Fitting an antibody to the loops of a bacterial hydrolase

A protein surface that mixes greasy and charged side chains poses an awkward problem: a binder has to cover the hydrophobic parts while replacing the water it strips from their polar neighbours. The target here, a bacterial alpha/beta hydrolase, offers such a site, with tryptophan and leucines set among polar loops. The binder is an antibody Fv. Nothing was measured at the bench; every structure and effect described here is a computational prediction.

Target sequence: MQPFIIVGIHNISVERHANYFPEKPFNLLPESFQKELLQGERSPGQKLFAHKIDSDNYLKFIVTELKPYIDEKYSTRKSPEFTAIGGASMGGLISIYALCEYPKVFGKALCLSTHWPGIWSLENNPIPDAFIQYLKANLPSPKSHKVYFDYGDQTLDALYPTLQEKVDAVMTEKGYTAKNWMTVYDKGADHSEKAWAKRFATPLKFAFGK

Starting Fv: VH: EVQLVESGGGLVQPGGSLRLSCAASGFTLSSGFMSWVRQAPGKGLEWVSVILDKTVSFYADSVKGRFTISRHNSKNTLYLQMNSLRAEDTAVYYCARLFYFADVWGQGTTVTVSS VL: DIVMTQSPSFLSASVGDRVTITCRASQGIGDNLAWYQQKPGKAPKLLIYAASYLESGVPSRFSGSGSGTEFTLTISSLQPEDFATYYCQQNYGFVILTFGQGTKLEIK

Co-folded model of the target and the binder:
């Protein structure tokens, strides 16, 4: 395994939905559903999103400010081939979105327990289909990019298996093969940092293994 | 106005069954996860069960195999079927909506399991 | 298997006092913590979510802080209506509610 540097980016949980919800897939949703999400309340006076969706500015910060700073301060290999972005849950969503939006910066996306529903409901939820549509149009070349997905089946992860099957079908349609994509089913795993830490060697070996 | 109202509690003998209902108004049950939480007399809050969608639910170990959570979306009603009841199941049973945390609670329905 | 432990279990204070209740998680939970108030004969009410954010309609004298394993609920100037039991709670796997044992607050 090649040496690597891990840069952790803090994001407070209240802002995670607004900072991590991919904007272009959101814009594919029916306008009435977009309005419902932005103006909807869990209870009177409390919004689902802390602020407007701002993931494009979040990624722009990473690409134009943070990564150049890290690359300047350290002896890094700067090209996409040696650059991965990863995360769990909503972090998985923003990671695959970053790969699609900045394919000349990120060569690899490592998406653990990806929260394809985007919100706290699956029924009558157009969000996963909007992601499917987005990925069909925007996945980068499999010749130069690697994608890792995983999921368990306990707690929140119990919603993911059927959604990930649809995403995997898109990966195949776009020409991704075992050389540049893997999806791992972690049977019995739950939606927790403990479960993600336990399996984290797998995506790292896939991304940076020799 | 967002509201949850539980019903169906009562006195039952050990080994008996009850079905609790929780009627939602002011929101659609399928717009979030739904949970049952109970509180034995003079005790703290104990999670019982959660339903994420029509096919996905989880249970506390103490009730697994005996209790079944379900919902009827067109009636906007959550259910808890309780079988093989035991004295330690005696509690006030609350239903709650989960939007990350339990943000809406019903007023509870009392279940007493006694010979 | 995360255990939430509150201290103190019982607290008596006067109107106007500053009151602090603590909650400790047996392992790190980030800011995945809520505080609830339960008055006698009533259902619990969400006060604080994500460790430090006030639920709508909750008076500003309530505040939450902490991350990782140690969390506090503070009432800056205790009012007579604050007599209640307070629970901390973390959301395991975002679907399983794990409650602390409760802190009973009495007002003199």
């Amino acid at each position: 395994m090649q040496p690597f540097i891990i840069v952790g980016i803090h994001n407070i949980s209240v802002e995670r939905h607004a900072n991590y919800f991919p904007e272009k897939p959101f814009n594919l949703l029916p306008e009435s559903f977009q309005k419902e999400l932005l103006q909807g309340e869990r209870s009177p006076g409390q919004k689902l999103f802390a602020h407007k969706i701002d993931s494009d500015n979040y990624l722009k910060f990473i690409v134009t400010e943070l990564k150049p700073y890290i690359d300047e301060k350290y002896s890094t290999r700067k090209s996409p081939e040696f650059t991965a972005i990863g995360g769990a849950s909503m972090g998985g969503l923003i990671s695959i979105y970053a790969l699609c939006e900045y394919p000349k910066v990120f060569g690899k996306a490592l998406c653990l327990s990806t929260h394809w529903p985007g919100i706290w409901s699956l029924e009558n939820n157009p969000i996963p289909d909007a992601f499917i549509q987005y990925l069909k149009a925007n996945l980068p070349s499999p010749k130069s990019h690697k994608v890792y997905f995983d999921y368990g089946d306990q707690t929140l992860d119990a919603l993911y298996p059927t959604l990930q099957e649809k995403v995997d079908a898109v990966m195949t349609e776009k020409g991704y093969t075992a050389k540049n994509w893997m999806t791992v089913y972690d049977k019995g795993a739950d939606h927790s940092e403990k479960a993600w830490a336990k399996r984290f060697a797998t995506p790292l070996k896939f991304a940076f293994g020799k | 106005e967002v509201q949850l109202v539980e019903s169906g509690g009562g006195l039952v003998q050990p080994g008996g069954s009850l079905r609790l209902s929780c009627a939602a108004s002011g929101f659609t049950l399928s717009s979030g996860f739904m949970s049952w939480v109970r509180q034995a007399p003079g005790k703290g809050l104990e999670w019982v069960s959660v339903i994420l969608d029509k096919t996905v639910s989880f249970y506390a170990d103490s009730v697994k195999g005996r209790f079944t959570i379900s919902r009827h979306n067109s009636k906007n009603t959550l259910y808890l079927q309780m079988n093989s009841l035991r004295a330690e199941d005696t509690a006030v049973y609350y239903c709650a909506r989960l939007f990350y945390f339990a943000d809406v609670w019903g007023q509870g329905t009392t279940v007493t399991v006694s010979s | 298997d995360i255990v939430m432990t509150q201290s103190p279990s019982f607290l008596s204070a006067s109107v106007g006092d500053r009151v602090t209740i603590t909650c400790r998680a047996s392992q790190g939970i980030g800011d995945n913590l809520a505080w609830y108030q339960q008055k006698p004969g009533k259902a619990p009410k969400l006060l604080i979510y994500a460790a430090s954010y006030l639920e709508s309609g909750v008076p500003s004298r309530f505040s939450g802080s902490g991350s990782g394993t140690e969390f506090t609920l503070t009432i800056s100037s205790l009012q007579p209506e604050d007599f209640a039991t307070y629970y901390c709670q973390q959301n395991y796997g975002f679907v399983i509610l794990t409650f602390g044992q409760g802190t009973k607050l009495e007002i003199k």

The prefixes H: and L: mark the antibody's heavy and light chains, each numbered sequentially, and residues without a prefix belong to the target. Each mutant is built on the running best and compared with it.

The first mutant, L:G93Y, is predicted to weaken binding greatly. In CDR-L3, L:Gly93 makes a main-chain hydrogen bond with the backbone of Leu156, whereas the tyrosine version has no reliable bound structure. Glycine probably allows a close approach that a bulky ring obstructs.

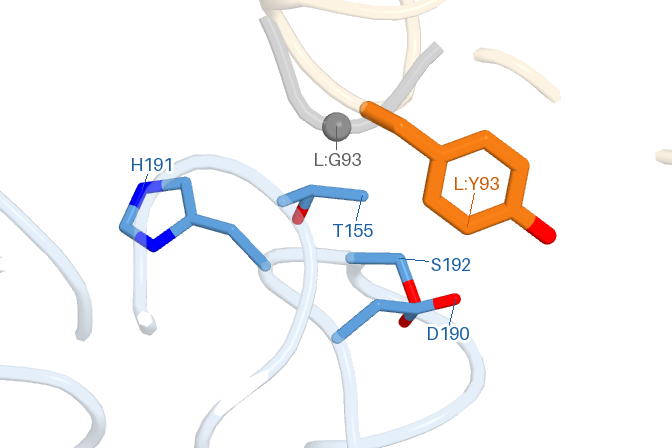
L:G93Y near target Thr155, Asp190, His191 and Ser192, with the old side chain in gray, the new one in orange and target residues in blue. The close-ups each come from a single predicted structure, whose polar contacts are dashed; only those that persist from model to model count as bonds in the text.

For L:S56R/L:I96T, the predicted effect is strongly negative. L:Ser56 in CDR-L2 hydrogen-bonds to the Pro44 backbone, and L:Ile96 in CDR-L3 only grazes Thr155. The mutant cannot be placed with confidence. Arginine may be too long for the serine's job, though either mutation could be responsible.

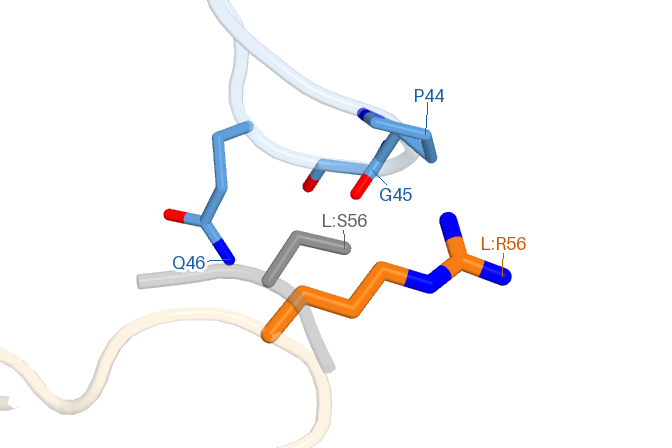
L:S56R beside target Pro44, Gly45 and Gln46.

H:S30H/H:D53R is predicted to weaken binding sharply. H:Ser30 in CDR-H1 bonds to Ser121 through its backbone and rests against Glu123, while H:Asp53 in CDR-H2 skims Leu122, Glu123 and Leu159. Arginine near a glutamate looks attractive, but no convincing complex emerges, perhaps because the larger side chains crowd this loop.

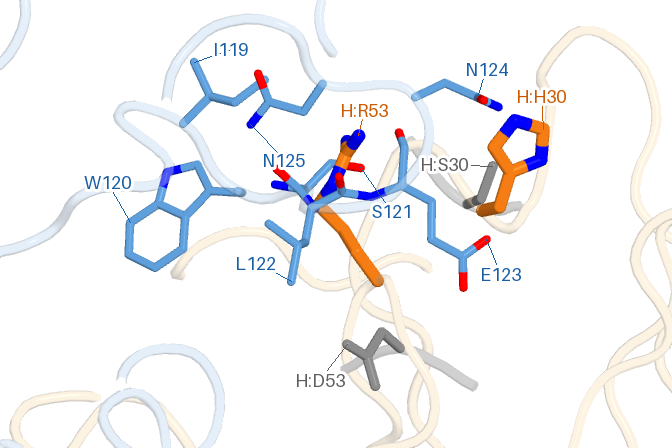
H:S30H/H:D53R overlaid on the earlier pose, along target residues Ile119 to Asn125.

H:D53S/H:F99Y is predicted to strengthen binding and becomes the running best. H:Ser53 settles against Glu123, which the aspartate hardly reached, although H:Ser30 loses its own contact there. In CDR-H3, H:Tyr99 lies against Gln46, whereas the phenylalanine leaned on Arg42. Removing a negative charge near Glu123 plausibly eases repulsion, and tyrosine may suit the polar loop, but their contributions cannot be separated.

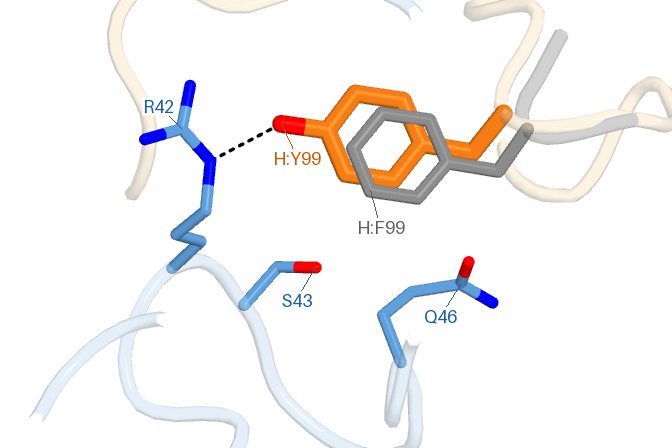
H:F99Y with target Arg42, Ser43 and Gln46.

The predicted effect of H:S31D/H:V56I/L:D31T/L:Y53G is positive, and all four mutations are carried forward. H:Asp31 in CDR-H1 keeps the serine's backbone bond to Ser121, adds a hydrogen bond to Asn124, and engages Arg42 through packing, a backbone bond and a salt bridge. In CDR-H2, H:Ile56 extends the valine's contact with Leu159 to Ala158. L:Thr31 in CDR-L1 preserves the hydrogen bond to Ser13 and now nestles against it, while L:Gly53 in CDR-L2 gives up most of the tyrosine's contact with Val14. H:Phe33 also picks up Ser121. Charge pairing and fuller hydrophobic cover are reasonable explanations, though no single mutation can take the credit.

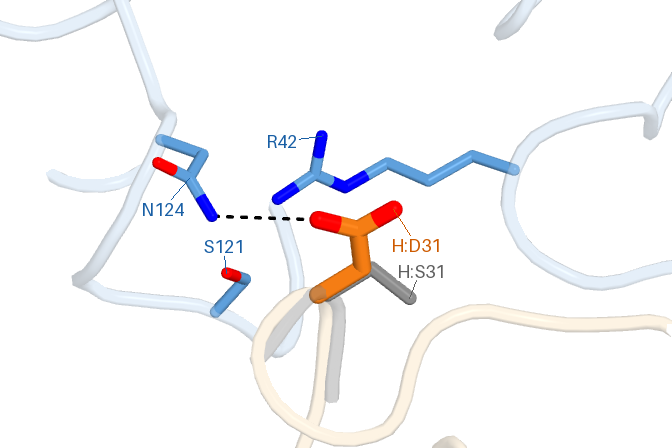
H:S31D among target Arg42, Ser121 and Asn124.

H:G32S/H:F58N/H:Y99L/L:G53P has a large negative predicted effect. In the running best, H:Phe58 in CDR-H2 covers Gln154, Thr155 and Ala158, and H:Tyr99 now spans Ser43, Gln46, Leu48 and Trp120. H:Gly32 brushes Trp120 and Ser121, as L:Gly53 does Val14. The mutant's placement is uncertain. Losing the broad rings is a likely cost, and replacing glycines may also distort the loops.

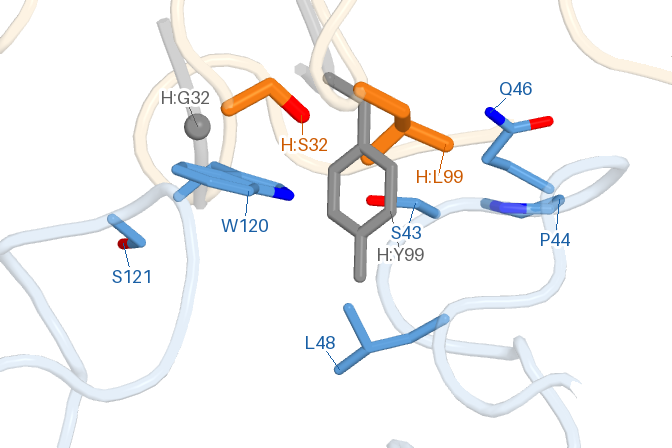
H:Y99L and H:G32S superimposed on the earlier pose, with target Ser43, Gln46, Leu48, Trp120 and Ser121.

On its own, L:T31L is predicted to weaken binding severely. Threonine both touches Ser13 and hydrogen-bonds to it, and leucine has no hydroxyl to do the same. With no trustworthy structure for the mutant, the lost bond and added bulk remain suspected causes.

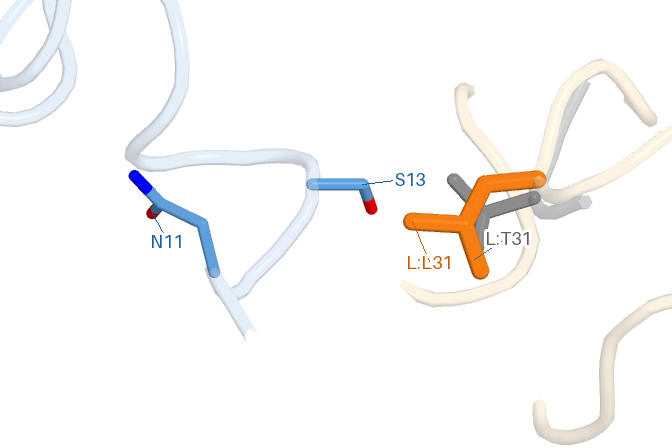
L:T31L laid onto the earlier pose, near target Asn11 and Ser13.

With H:Y99H/H:D103Y, both in CDR-H3, the predicted effect is strongly negative. Histidine offers a smaller, more polar ring where H:Tyr99 meets Leu48 and Trp120, and tyrosine adds bulk where H:Asp103 just reaches Gln46. Either could spoil the fit, but the model settles on no dependable arrangement.

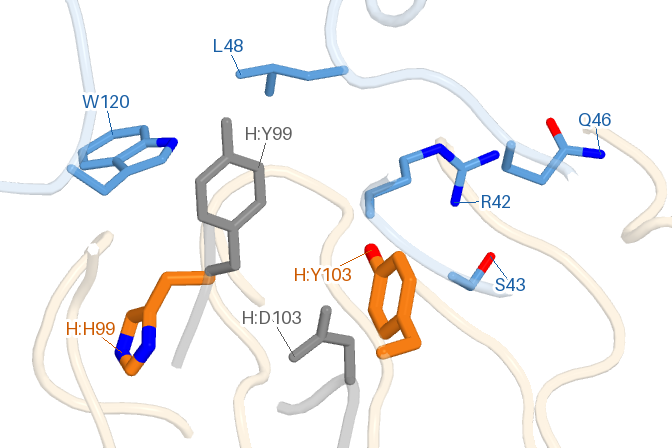
H:Y99H/H:D103Y with target Arg42, Ser43, Gln46, Leu48 and Trp120.

L:T31K is predicted to weaken binding by a wide margin. Lysine gives up the threonine's hold on Ser13 and finds no lasting partner. The heavy chain shifts too: H:Asp31 loses its packing and salt bridge with Arg42, and H:Ser30 its bond to Asn124. New contacts from H:Asn73 to Glu123, and from H:Arg97 and H:Tyr99 to Arg42, apparently do not compensate. Together with the leucine result, this suggests that Ser13 prefers a short, hydrogen-bonding neighbour.

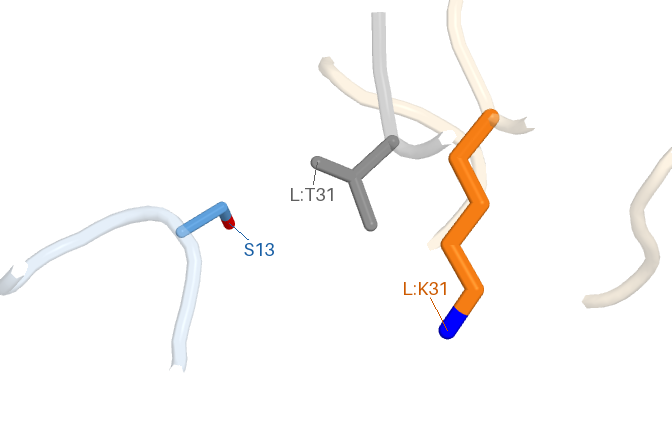
L:T31K and target Ser13.

H:S53H/L:Y49F is predicted to weaken binding drastically. H:Ser53 sits against Glu123, while the framework residue L:Tyr49 has only glancing contact with Val14 and Gln46. How the mutant would sit on the target is unresolved. Histidine, like arginine before it, may be too large for the space beside Glu123, but the loss of the tyrosine hydroxyl could matter too.

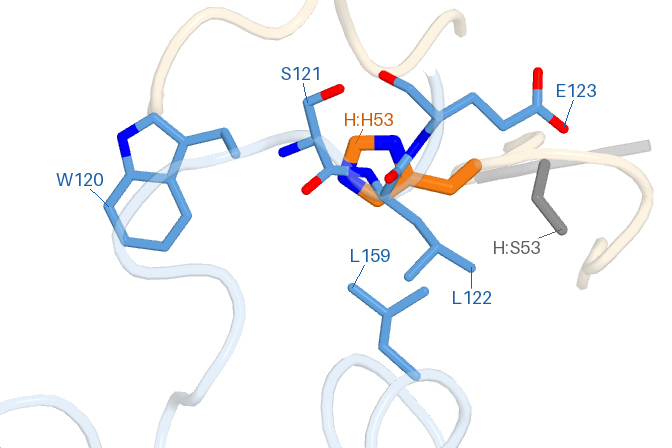
H:S53H overlaid on the earlier pose, with target Trp120, Ser121, Leu122, Glu123 and Leu159.

For H:D31S/H:G32P/H:S53D/H:I56V, the predicted effect is large and negative. Three of these mutations restore starting residues. H:Ser31 keeps the Ser121 bond but lets go of Arg42 and Asn124, H:Asp53 leaves Glu123, and H:Val56 scarcely reaches Ala158 and Leu159. L:Thr31 also loses its bond to Ser13. This agrees with the earlier gains, although the proline, which skims Trp120 and Ser121 as glycine did, may add backbone strain of its own.

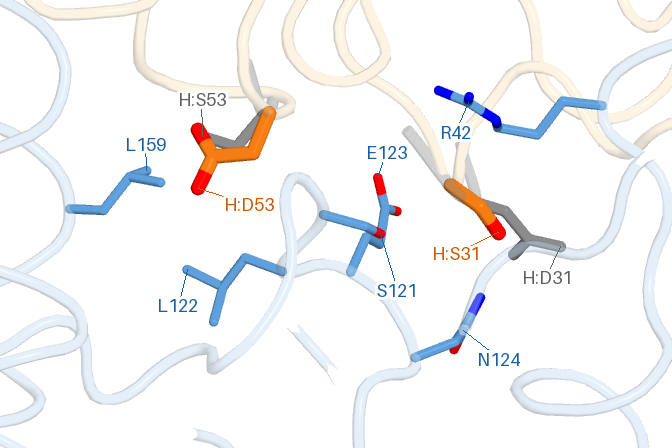
H:D31S and H:S53D with target Arg42, Ser121, Glu123, Asn124 and Leu159.

The predicted effect of H:F33Y/H:Y99F/H:Y100D/L:F94L is heavily negative. All four original rings touch Trp120. H:Phe33 in CDR-H1 also covers Leu156 and Leu159, and L:Phe94 in CDR-L3 meets Leu156 and His191. Placing a charge against tryptophan, as H:Y100D would, is a plausible penalty, but without a reliable structure the cause stays open.

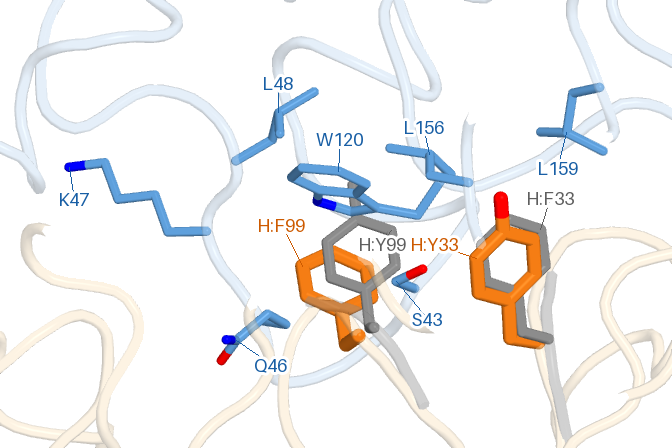
H:F33Y and H:Y99F superimposed on the earlier pose, with target Gln46, Leu48, Trp120, Leu156 and Leu159.

H:D31V/H:L52Y is predicted to weaken binding greatly. Valine cannot reproduce the aspartate's salt bridge with Arg42 or its side-chain bond to Asn124, and tyrosine may overfill the spot where H:Leu52 in CDR-H2 meets Leu159. Both are inferences, since the mutant yields no clear binding mode.

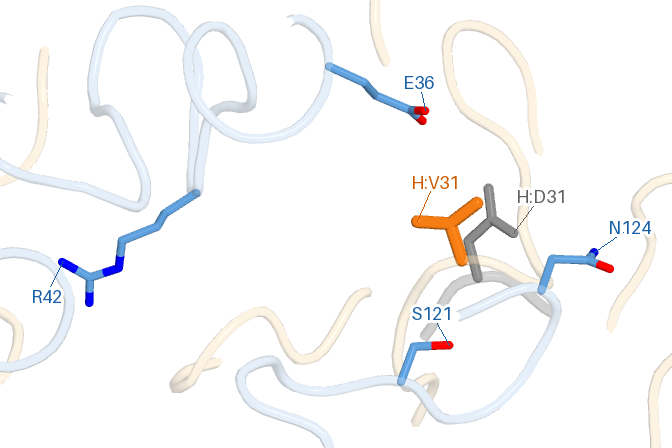
H:D31V near target Glu36, Arg42, Ser121 and Asn124.

L:F94G is predicted to strengthen binding and becomes the running best. Glycine surrenders the ring's contacts with Leu156 and His191 and only grazes Trp120. Meanwhile, H:Tyr99 gains contact with Arg42 and a backbone bond to Gln46, and H:Tyr100 reaches Leu48. Removing the ring may let CDR-H3 settle more closely, a reminder that a side chain can touch the target and still hinder the overall fit.

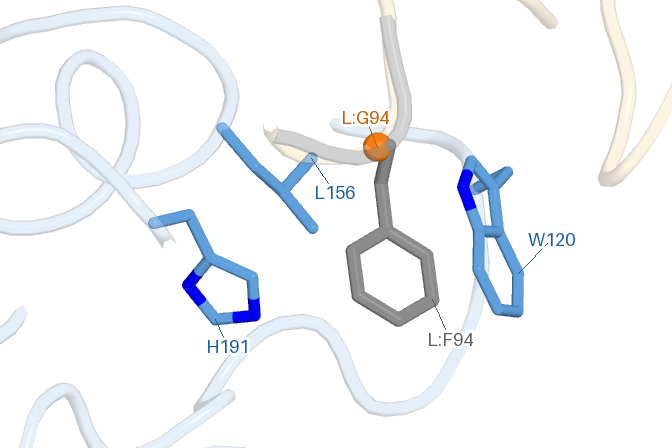
L:F94G with target Trp120, Leu156 and His191.

That mutant is the best overall. It carries H:S31D/H:D53S/H:V56I/H:F99Y/L:D31T/L:Y53G/L:F94G, has a confidently modelled interface, and is predicted to bind far better than the starting Fv.

Final Fv: VH: EVQLVESGGGLVQPGGSLRLSCAASGFTLSDGFMSWVRQAPGKGLEWVSVILSKTISFYADSVKGRFTISRHNSKNTLYLQMNSLRAEDTAVYYCARLYYFADVWGQGTTVTVSS VL: DIVMTQSPSFLSASVGDRVTITCRASQGIGTNLAWYQQKPGKAPKLLIYAASGLESGVPSRFSGSGSGTEFTLTISSLQPEDFATYYCQQNYGGVILTFGQGTKLEIK

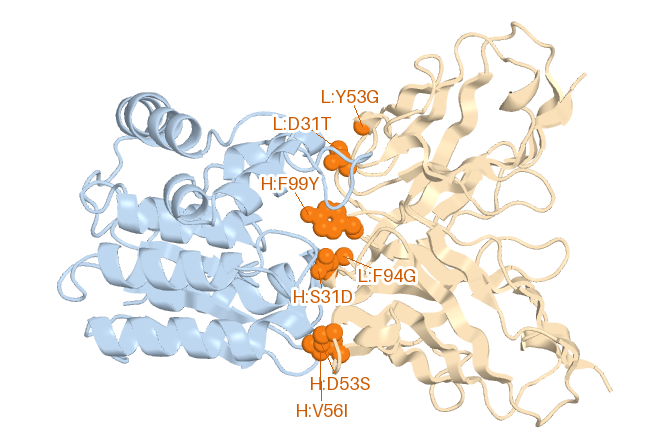
The final complex, with the target in pale blue, the binder in pale orange and the side chains that differ from the start as orange spheres.

The predictions favor a binder that covers Trp120 and the nearby leucines with aromatic rings, supplied here by H:Phe33, H:Tyr99 and H:Tyr100, while the hydrophobic H:Leu52, H:Ile56 and H:Phe58 lie along the stretch from Gln154 to Leu159. Around that patch, they favor short polar side chains: H:Asp31 by Arg42 and Asn124, H:Ser53 near Glu123, and L:Thr31 at Ser13. In the final model, H:Asp31 holds Arg42 by packing and a backbone bond, without the earlier salt bridge, while H:Arg71 pairs with Glu123 and L:Tyr92 bonds to Asp190. Next to Leu156, the preference is for no side chain at all, as at L:Gly93 and L:Gly94. The predictions argue most directly against rings at those two positions and against leucine or lysine beside Ser13. More tentatively, because those mutations came in groups, they also disfavor bulk or negative charge beside Glu123 and shrinking the heavy-chain rings over Trp120.